# A nanobody against a Streptomyces two-component system response regulator

Target, a two-component system response regulator from Streptomyces: MAPIRRSAASRWSRRESSTRPEPDAACPLTERELDVARLVAVGRTNQEICDRLVVSLSTVKTHLAKIQQKIDARNRVEIAAWAWERGMVRER

Starting nanobody, numbered sequentially along its chain: EVQLVESGGGLVQAGGSLRLSCAASGSTISNDAMGWYRQAPGKQRVVVASIDADDDANYSNSVKGRFTISRDNAKNTVYLQMNSLKPEDTAVYYCWLLSDRLGEYWGQGTQVTVSS

Co-folded model of the target and the binder:
Amino acid sequence: MAPIRRSAASRWSRRESSTRPEPDAACPLTERELDVARLVAVGRTNQEICDRLVVSLSTVKTHLAKIQQKIDARNRVEIAAWAWERGMVRER
Amino acid sequence: EVQLVESGGGLVQAGGSLRLSCAASGSTISNDAMGWYRQAPGKQRVVVASIDADDDANYSNSVKGRFTISRDNAKNTVYLQMNSLKPEDTAVYYCWLLSDRLGEYWGQGTQVTVSS
């Protein structure tokens, strides 16, 4: 039988998000990391994140590396997808 | 284990000054980002100031020009000099440390109360 029954597409499907996890109960990110992830999800640049969160670029990069490790994201697009999928993103 | 201990808080009249200290143990702060956050009663913890290993200091708009963050790597300590204090500066002030390797750490907080 095919070993592909756990496809990445099924994890990201709308059906799997119909029982959306409680954001704050199961979230692996710290509140500072969530602040960064939310800004990434709405398309902010690293410099805009620095300005908004009052931290240096090196600090933003440290947060991004930790976020990627914790949620197993390969890039900013996957961080954004994760944040939207879990209902973490607020209106601008 | 990294531990952060704040001191220097207290009661001060509006217009006065305080200097907060945060002594770190369990890590050498020379390569870390550090900062100060504050939490007023019933509100969320918000950033006040931060400084990175290159002494790049950043301030929230509400404190810029009044507060100065600095670090002394020999004493493993970060400071917040708070001048021209206002009643809206009343909060618990928390020291914050971010290590690339060890992650994020918080102090227990020190109360600052500014009376009018």
């Amino acid at each position: 039988m095919a070993p592909i029954r756990r496809s990445a597409a099924s994890r990201w499907s709308r059906r799997e998000s119909s029982t959306r996890p409680e954001p704050d109960a199961a979230c692996p990110l710290t509140e500072r990391e969530l602040d960064v992830a939310r800004l990434v999800a709405v398309g902010r640049t690293n410099q805009e994140i620095c300005d908004r969160l009052v931290v240096s670029l090196s600090t933003v990069k440290t947060h991004l590396a930790k976020i990627q490790q914790k949620i197993d994201a390969r890039n900013r697009v996957e961080i954004a997808a994760w944040a939207w999928e879990r209902g973490m993103v607020r209106e601008r | 284990e990294v531990q952060l201990v704040e001191s220097g808080g207290g009661l001060v009249q509006a217009g006065g000054s305080l200097r907060l200290s945060c002594a770190a143990s369990g890590s050498t702060i020379s390569n870390d980002a550090m900062g100060w956050y504050r939490q007023a009663p019933g509100k969320q913890r918000v950033v006040v100031a931060s400084i990175d290993a290159d002494d790049d200091a950043n301030y929230s708009n509400s404190v810029k020009g009044r507060f100065t963050i600095s670090r002394d790597n020999a004493k493993n300590t970060v400071y917040l000099q708070m001048n021209s204090l206002k009643p809206e500066d009343t909060a618990v002030y928390y020291c914050w440390l971010l290590s690339d390797r060890l992650g994020e750490y918080w102090g227990q907080g020190t109360q600052v109360t500014v009376s009018s």

All structures and binding effects described here came from computation, and none was measured.

## CDR1 and the middle of CDR3

In the first variant, Ala33→Ser in the nanobody's CDR1 and Leu102→Gly in its CDR3 were predicted to favor binding strongly. Ala33 had rested against the target's Thr59, and serine kept that contact while its hydroxyl added a hydrogen bond. Leu102 had found no steady partner, whereas glycine grazed the target's Glu33, Thr62 and Lys66. Nearby, the binder's Glu104 gained a salt bridge to the target's Arg32, and its Asp100 lost hydrogen bonds to Thr62 and Lys66. Glycine may have let the loop settle differently, though neither swap was tested alone. This variant became the running best.

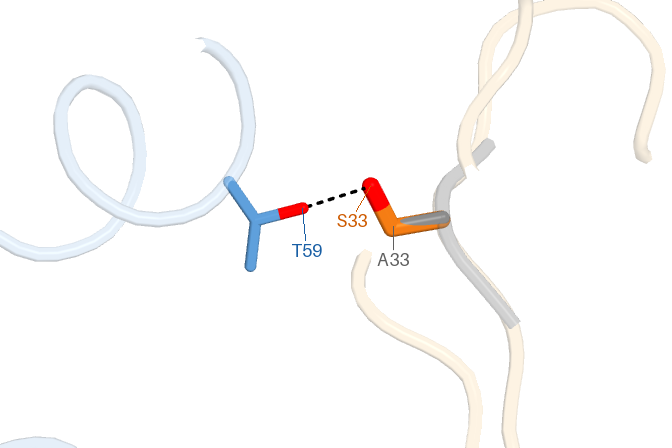
Ala33→Ser beside the target's Thr59, with the old side chain in gray, the new one in orange and the target in blue. In every panel, a dashed line is a polar contact in that particular model; the description keeps to bonds found in a majority of the models.

Introducing Arg101→Glu and Gly102→Ser into CDR3 decreased the predicted affinity. Glutamate, like arginine before it, only brushed the target's Lys66, while serine kept a faint contact with Lys66 but none with Glu33 or Thr62. The binder's Asp100 recovered both of its hydrogen bonds, so those bonds were no guarantee of a better design. The loss may have reflected the glycine's flexibility being removed, and the running best stood.

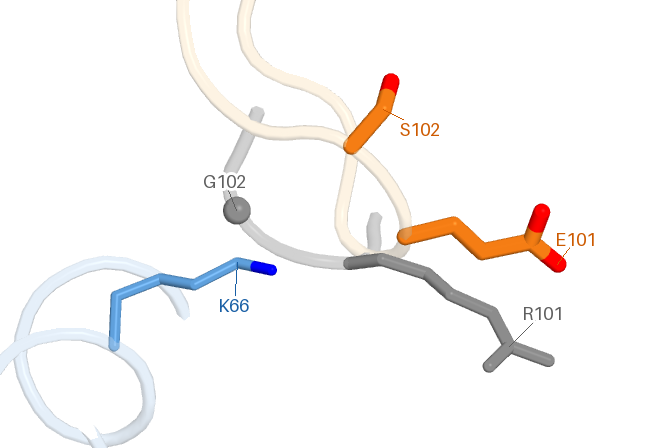
Gly102→Ser and Arg101→Glu near the target's Lys66, with the old binder laid onto the new pose.

## Around the target's Arg32, Val54 and Thr59

Modeled next were Trp96→Glu and Gly102→Arg, both in CDR3, and they appeared to impair binding severely. Trp96 had lain against the target's Arg32, and an aromatic face suits arginine's flat, charged end. Glutamate offered an opposite charge but none of that surface, and arginine at 102 put a long cation close to the target's Lys66. Either could have done harm, but the complex could not be placed reliably enough to tell. Both swaps were dropped.

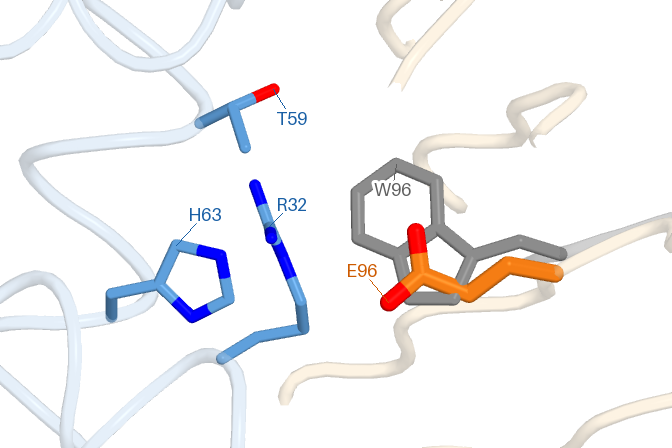
Trp96→Glu, shown with the target's Arg32, Thr59 and His63.

For Ser33→Lys with Glu104→Tyr, the predicted result was much poorer binding. The binder's Ser33 had hydrogen-bonded to the target's Thr59, in a spot that may have been too tight for lysine. Its Glu104 had touched and hydrogen-bonded to Thr30 while pairing with Arg32, and an uncharged tyrosine could not supply that salt bridge. No trustworthy arrangement of the two proteins emerged, and the variant was set aside.

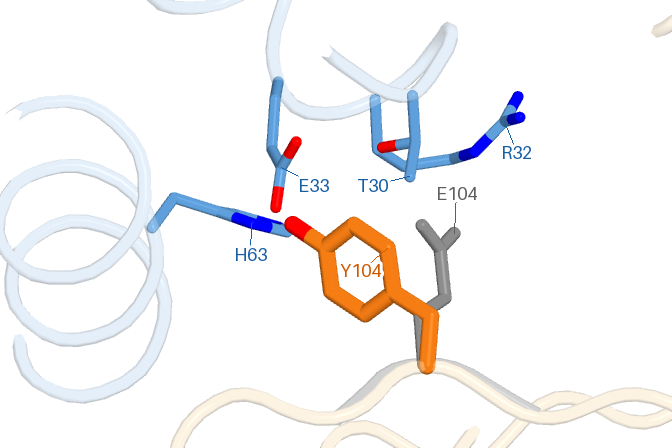
Glu104→Tyr near the target's Thr30, Arg32, Glu33 and His63, with the variant laid onto the earlier design's pose.

Relative to the running best, Ser50→Gly in CDR2 with Gly102→Asn in CDR3 sharply reduced predicted binding. Ser50 had formed a hydrogen bond to the backbone of the target's Val54, and glycine has no side chain with which to make one. Asparagine, meanwhile, added bulk and restricted the backbone where CDR3 skimmed the target. The modeled binding mode was uncertain, so both explanations remained inferences, and neither swap was kept.

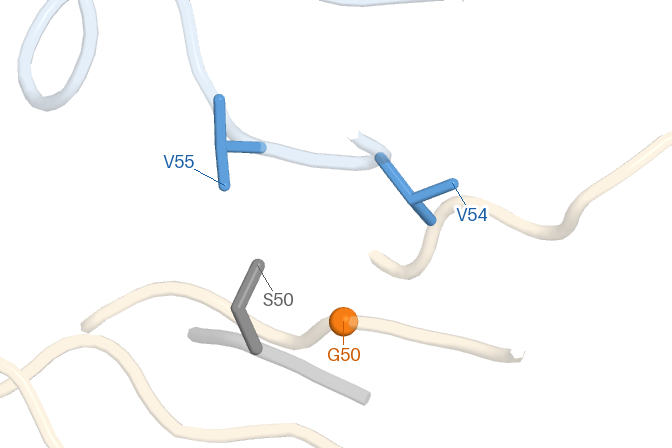
Ser50→Gly beside the target's Val54 and Val55.

Leu98→Tyr and Glu104→Tyr, within the binder's CDR3, were computed to disfavor binding heavily. Leu98 had nestled against the target's Thr62 and His63, where a larger, more rigid ring may not have fitted. Tyrosine at 104 again removed the charge that had paired with Arg32. This variant also lacked a credible docking position and was discarded, adding to the suspicion that the acid at 104 mattered.

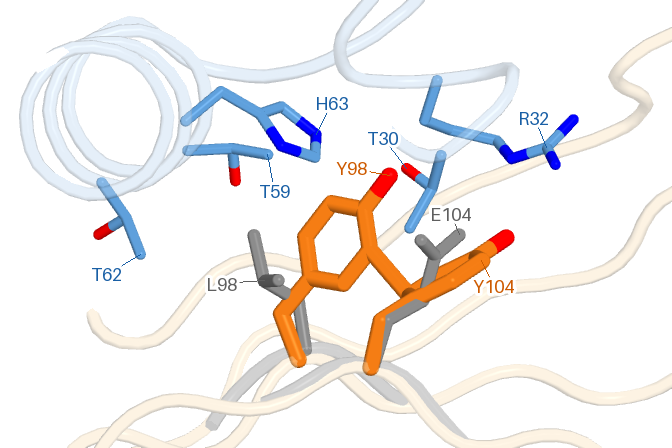
Glu104→Tyr and Leu98→Tyr among the target's Thr30, Arg32, Thr59, Thr62 and His63, with the variant laid onto the earlier design's pose.

Introducing Ser33→Asn and Arg101→Tyr into the binder greatly lowered its expected affinity. Asparagine can form hydrogen bonds, as serine had with the target's Thr59, but it needs more room to do so. Arg101 had made only glancing contact with Lys66, so tyrosine there cost little existing contact, although it could have altered the loop. With no dependable model of the complex, crowding at position 33 was only a plausible cause, and the running best was unchanged.

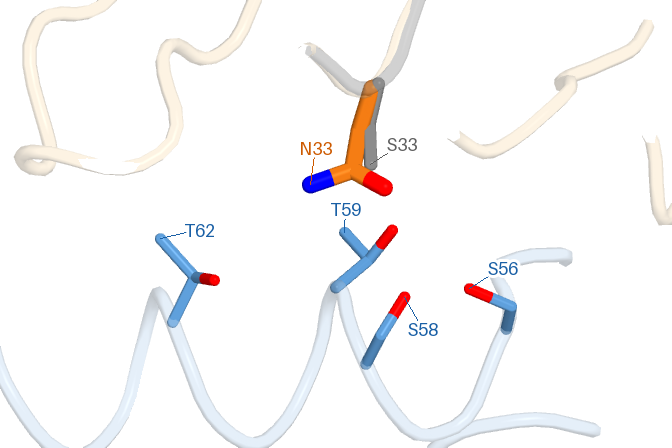
Ser33→Asn near the target's Ser56, Ser58, Thr59 and Thr62, with the variant laid onto the earlier design's pose.

The next model combined Ser33→Ala with Gly103→Asp, and the pair appeared to enhance binding greatly. The return to alanine gave up the hydrogen bond to the target's Thr59 and left only a light touch. In CDR3, where Gly103 had made no lasting contact, aspartate formed a salt bridge with the target's Lys66. Elsewhere, the binder's Asp56 eased away from the target's Ser56, and its Glu104 came close to the like-charged Glu33. The new charge pair was the likeliest source of the gain, though it was not isolated, and the serine's hydrogen bond was evidently dispensable in this setting. Both swaps were carried into the new running best.

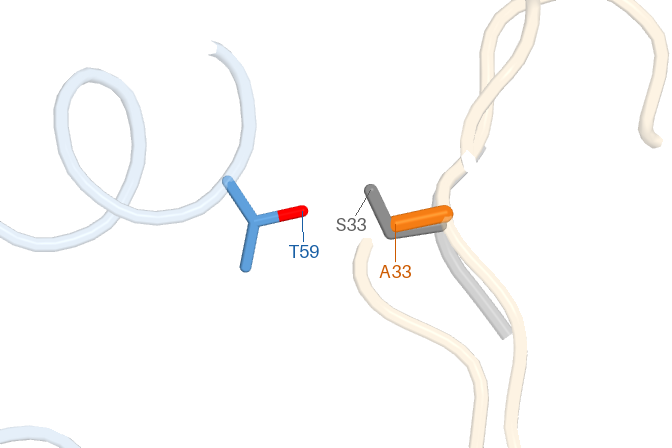
Ser33→Ala beside the target's Thr59.

## CDR2 and the CDR3 contact with His63

The verdict on Asp52→Lys with Asp56→Thr, both in CDR2, was far poorer predicted binding. The binder's Asp52 had sat against the target's Ser56 and hydrogen-bonded to both Ser56 and Ser58. A short carboxylate is well suited to accepting such bonds, whereas lysine is longer, positive and a donor. Because the binder's Asp56 had only skimmed Ser56, the swap at 52 seemed the more damaging, but the variant gave no reliable structure of the complex to confirm it. It was not retained.

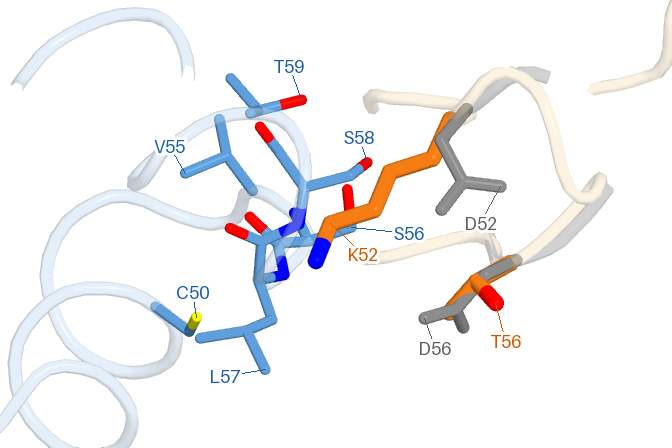
Asp52→Lys and Asp56→Thr near the target's Val55, Ser56, Ser58 and Thr59, with the variant laid onto the earlier design's pose.

What the Leu98→Phe and Arg101→Lys variant did to computed binding was to reduce it drastically. In the running best, the binder's Leu98 lay against the target's Thr59, Thr62 and His63, while Arg101 merely grazed Thr62 and Lys66. Phenylalanine preserved the nonpolar character at 98 but changed the shape, and lysine preserved the charge at 101. The placement of the binder became doubtful despite these similarities, and both swaps were left behind.

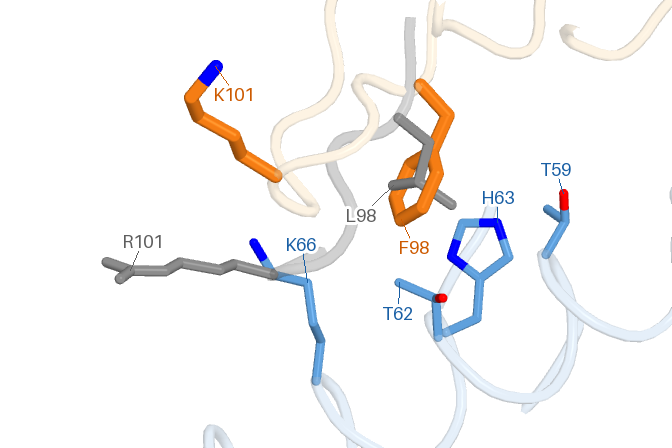
Leu98→Phe and Arg101→Lys with the target's Thr59, Thr62, His63 and Lys66.

Asn58→Asp in CDR2 and Asp103→Gln in CDR3 were predicted to weigh heavily against binding. The binder's Asn58 had leaned on the target's Val54 and Val55, nonpolar neighbors that would offer a charged aspartate little in exchange for lost water. Glutamine at 103 removed the charge needed for the salt bridge to Lys66. Either could have explained why no convincing complex was found, and the running best remained.

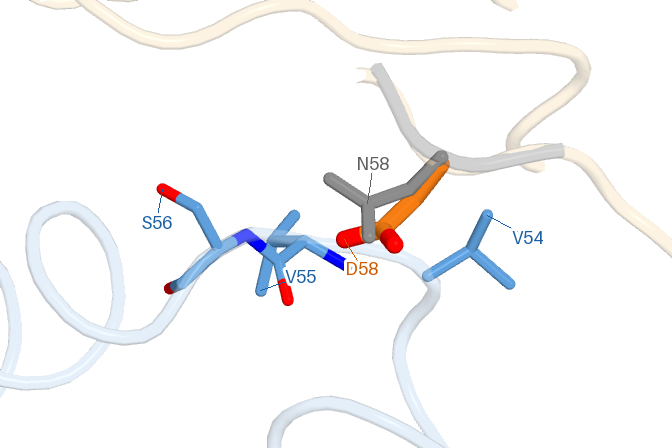
Asn58→Asp beside the target's Val54, Val55 and Ser56, with the variant laid onto the earlier design's pose.

Introducing Leu98→Met together with Arg101→Lys decreased the modeled affinity substantially. Methionine met the same target residues as leucine, namely Thr59, Thr62 and His63, and lysine kept arginine's faint contacts with Thr62 and Lys66. The binder's Asp56 even settled back against the target's Ser56. The contacts therefore did not explain the loss. Since the phenylalanine variant had also carried Arg101→Lys, neither result could be pinned on position 98, and this pair was likewise dropped.

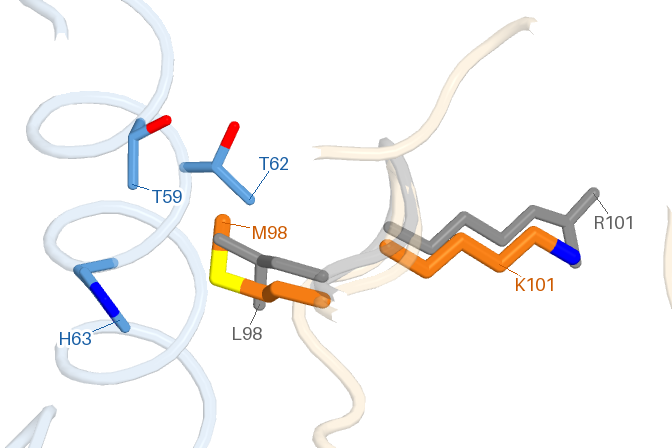
Leu98→Met and Arg101→Lys, shown with the target's Thr59, Thr62 and His63.

When Asn58→His and Leu98→Ser were modeled together, they appeared to impair binding badly. Histidine brought a bulkier ring to the spot where the binder's asparagine had met the target's Val54 and Val55. Serine was probably too small and polar to cover Thr59, Thr62 and His63 as leucine had. Two separate contact patches were thus altered at once, the binder had no well-defined position on the target, and the variant went no further.

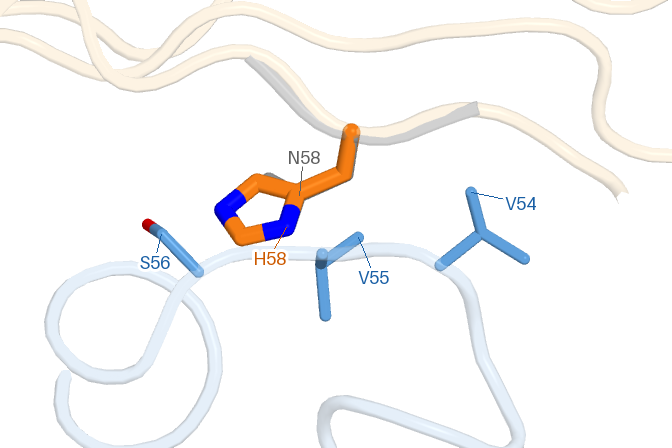
Asn58→His beside the target's Val54, Val55 and Ser56, with the variant laid onto the earlier design's pose.

The outcome of Leu98→Ile with Gly102→Ala was much weaker predicted binding. Isoleucine matches leucine in size but branches nearer the backbone, which could have spoiled the fit against the target's Thr59, Thr62 and His63. Alanine added a methyl group where the binder's glycine had passed close to Glu33, Thr62 and Lys66. Modest as both swaps were, the complex could no longer be modeled with confidence, suggesting that this stretch of CDR3 was sensitive to shape. The running best kept its leucine and glycine.

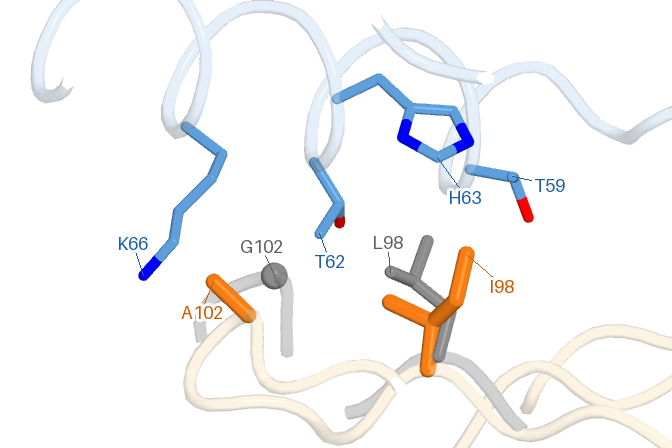
Leu98→Ile and Gly102→Ala near the target's Thr59, Thr62, His63 and Lys66, with the variant laid onto the earlier design's pose.

## The CDR3 rim of the interface

Compared with the running best, Asp100→Ser with Arg101→His improved predicted binding. Serine touched the target's Thr62 as lightly as aspartate had, and histidine brushed Thr62 and Lys66 just as arginine had. The contacts gave no reason for the gain. Replacing two charged side chains with largely neutral ones might have eased burial of the loop or lessened repulsion from Lys66, but that was conjecture. The variant became the running best, with both swaps retained.

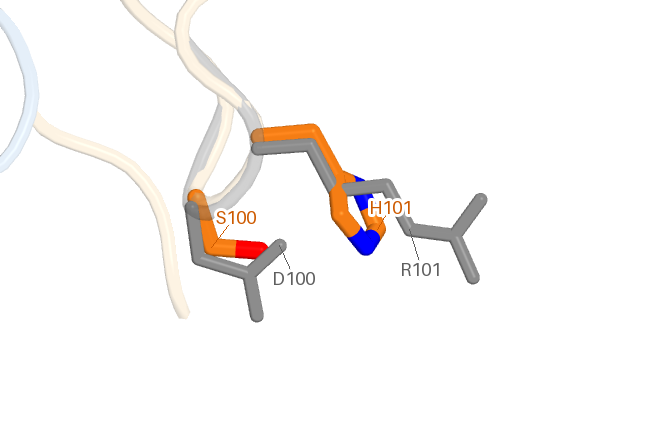
Arg101→His and Asp100→Ser, with no target residue close enough to be drawn.

His101→Leu and Glu104→Leu, within the same loop, were expected to disfavor binding strongly. The binder's His101 had made only marginal contacts, but its Glu104 had held the hydrogen bond to the target's Thr30 and the salt bridge to Arg32. Leucine could form neither, and any relief from the nearby Glu33 apparently failed to compensate. As with both variants carrying tyrosine at 104, no reliable complex resulted, and the swaps were rejected.

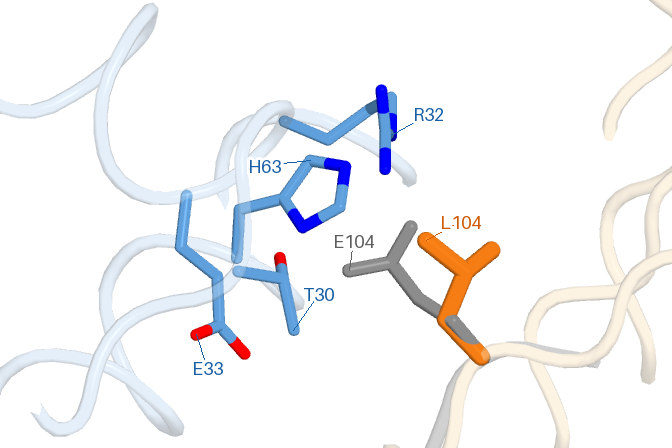
Glu104→Leu near the target's Thr30, Arg32, Glu33 and His63, with the variant laid onto the earlier design's pose.

## The interface as a whole

The best design overall differed from the start by Asp100→Ser, Arg101→His, Leu102→Gly and Gly103→Asp, position 33 having returned to alanine. It was predicted to bind far better than the starting nanobody, and its interface was modeled with confidence.

Its sequence: EVQLVESGGGLVQAGGSLRLSCAASGSTISNDAMGWYRQAPGKQRVVVASIDADDDANYSNSVKGRFTISRDNAKNTVYLQMNSLKPEDTAVYYCWLLSSHGDEYWGQGTQVTVSS

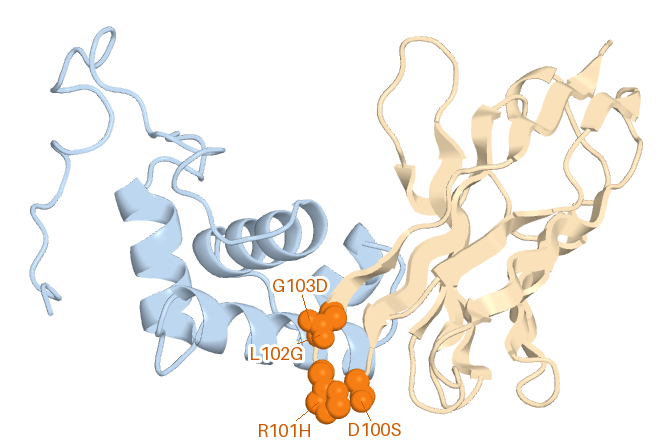
The whole final complex, with the target in pale blue, the binder in pale orange and the side chains that differ from the start as orange spheres.

The predictions favored a binder with two acids in CDR3: Asp103 facing the target's Lys66, and Glu104 engaging Arg32 and Thr30. They favored leucine at 98 against Thr59, Thr62 and His63, glycine at 102, and serine and histidine as a pair at the lightly engaged positions 100 and 101. In CDR2, the preferred side chains were compact and polar, with Ser50 bonding to the backbone of the target's Val54, Asp52 to Ser56 and Ser58, and a neutral Asn58 lying against Val54 and Val55. Position 33 suited a small residue, alanine or serine. The framework's Tyr37 and Trp106 against Arg32, and Val47 against Val54, completed the interface but were never varied.

Because every swap came with a partner, the cautions rest on patterns across variants. The predictions argued against removing either CDR3 acid, reshaping Leu98, enlarging positions 33 or 102, trading Trp96 for an acid, stripping the hydroxyl from 50, or placing a positive charge at 52 or a negative one at 58.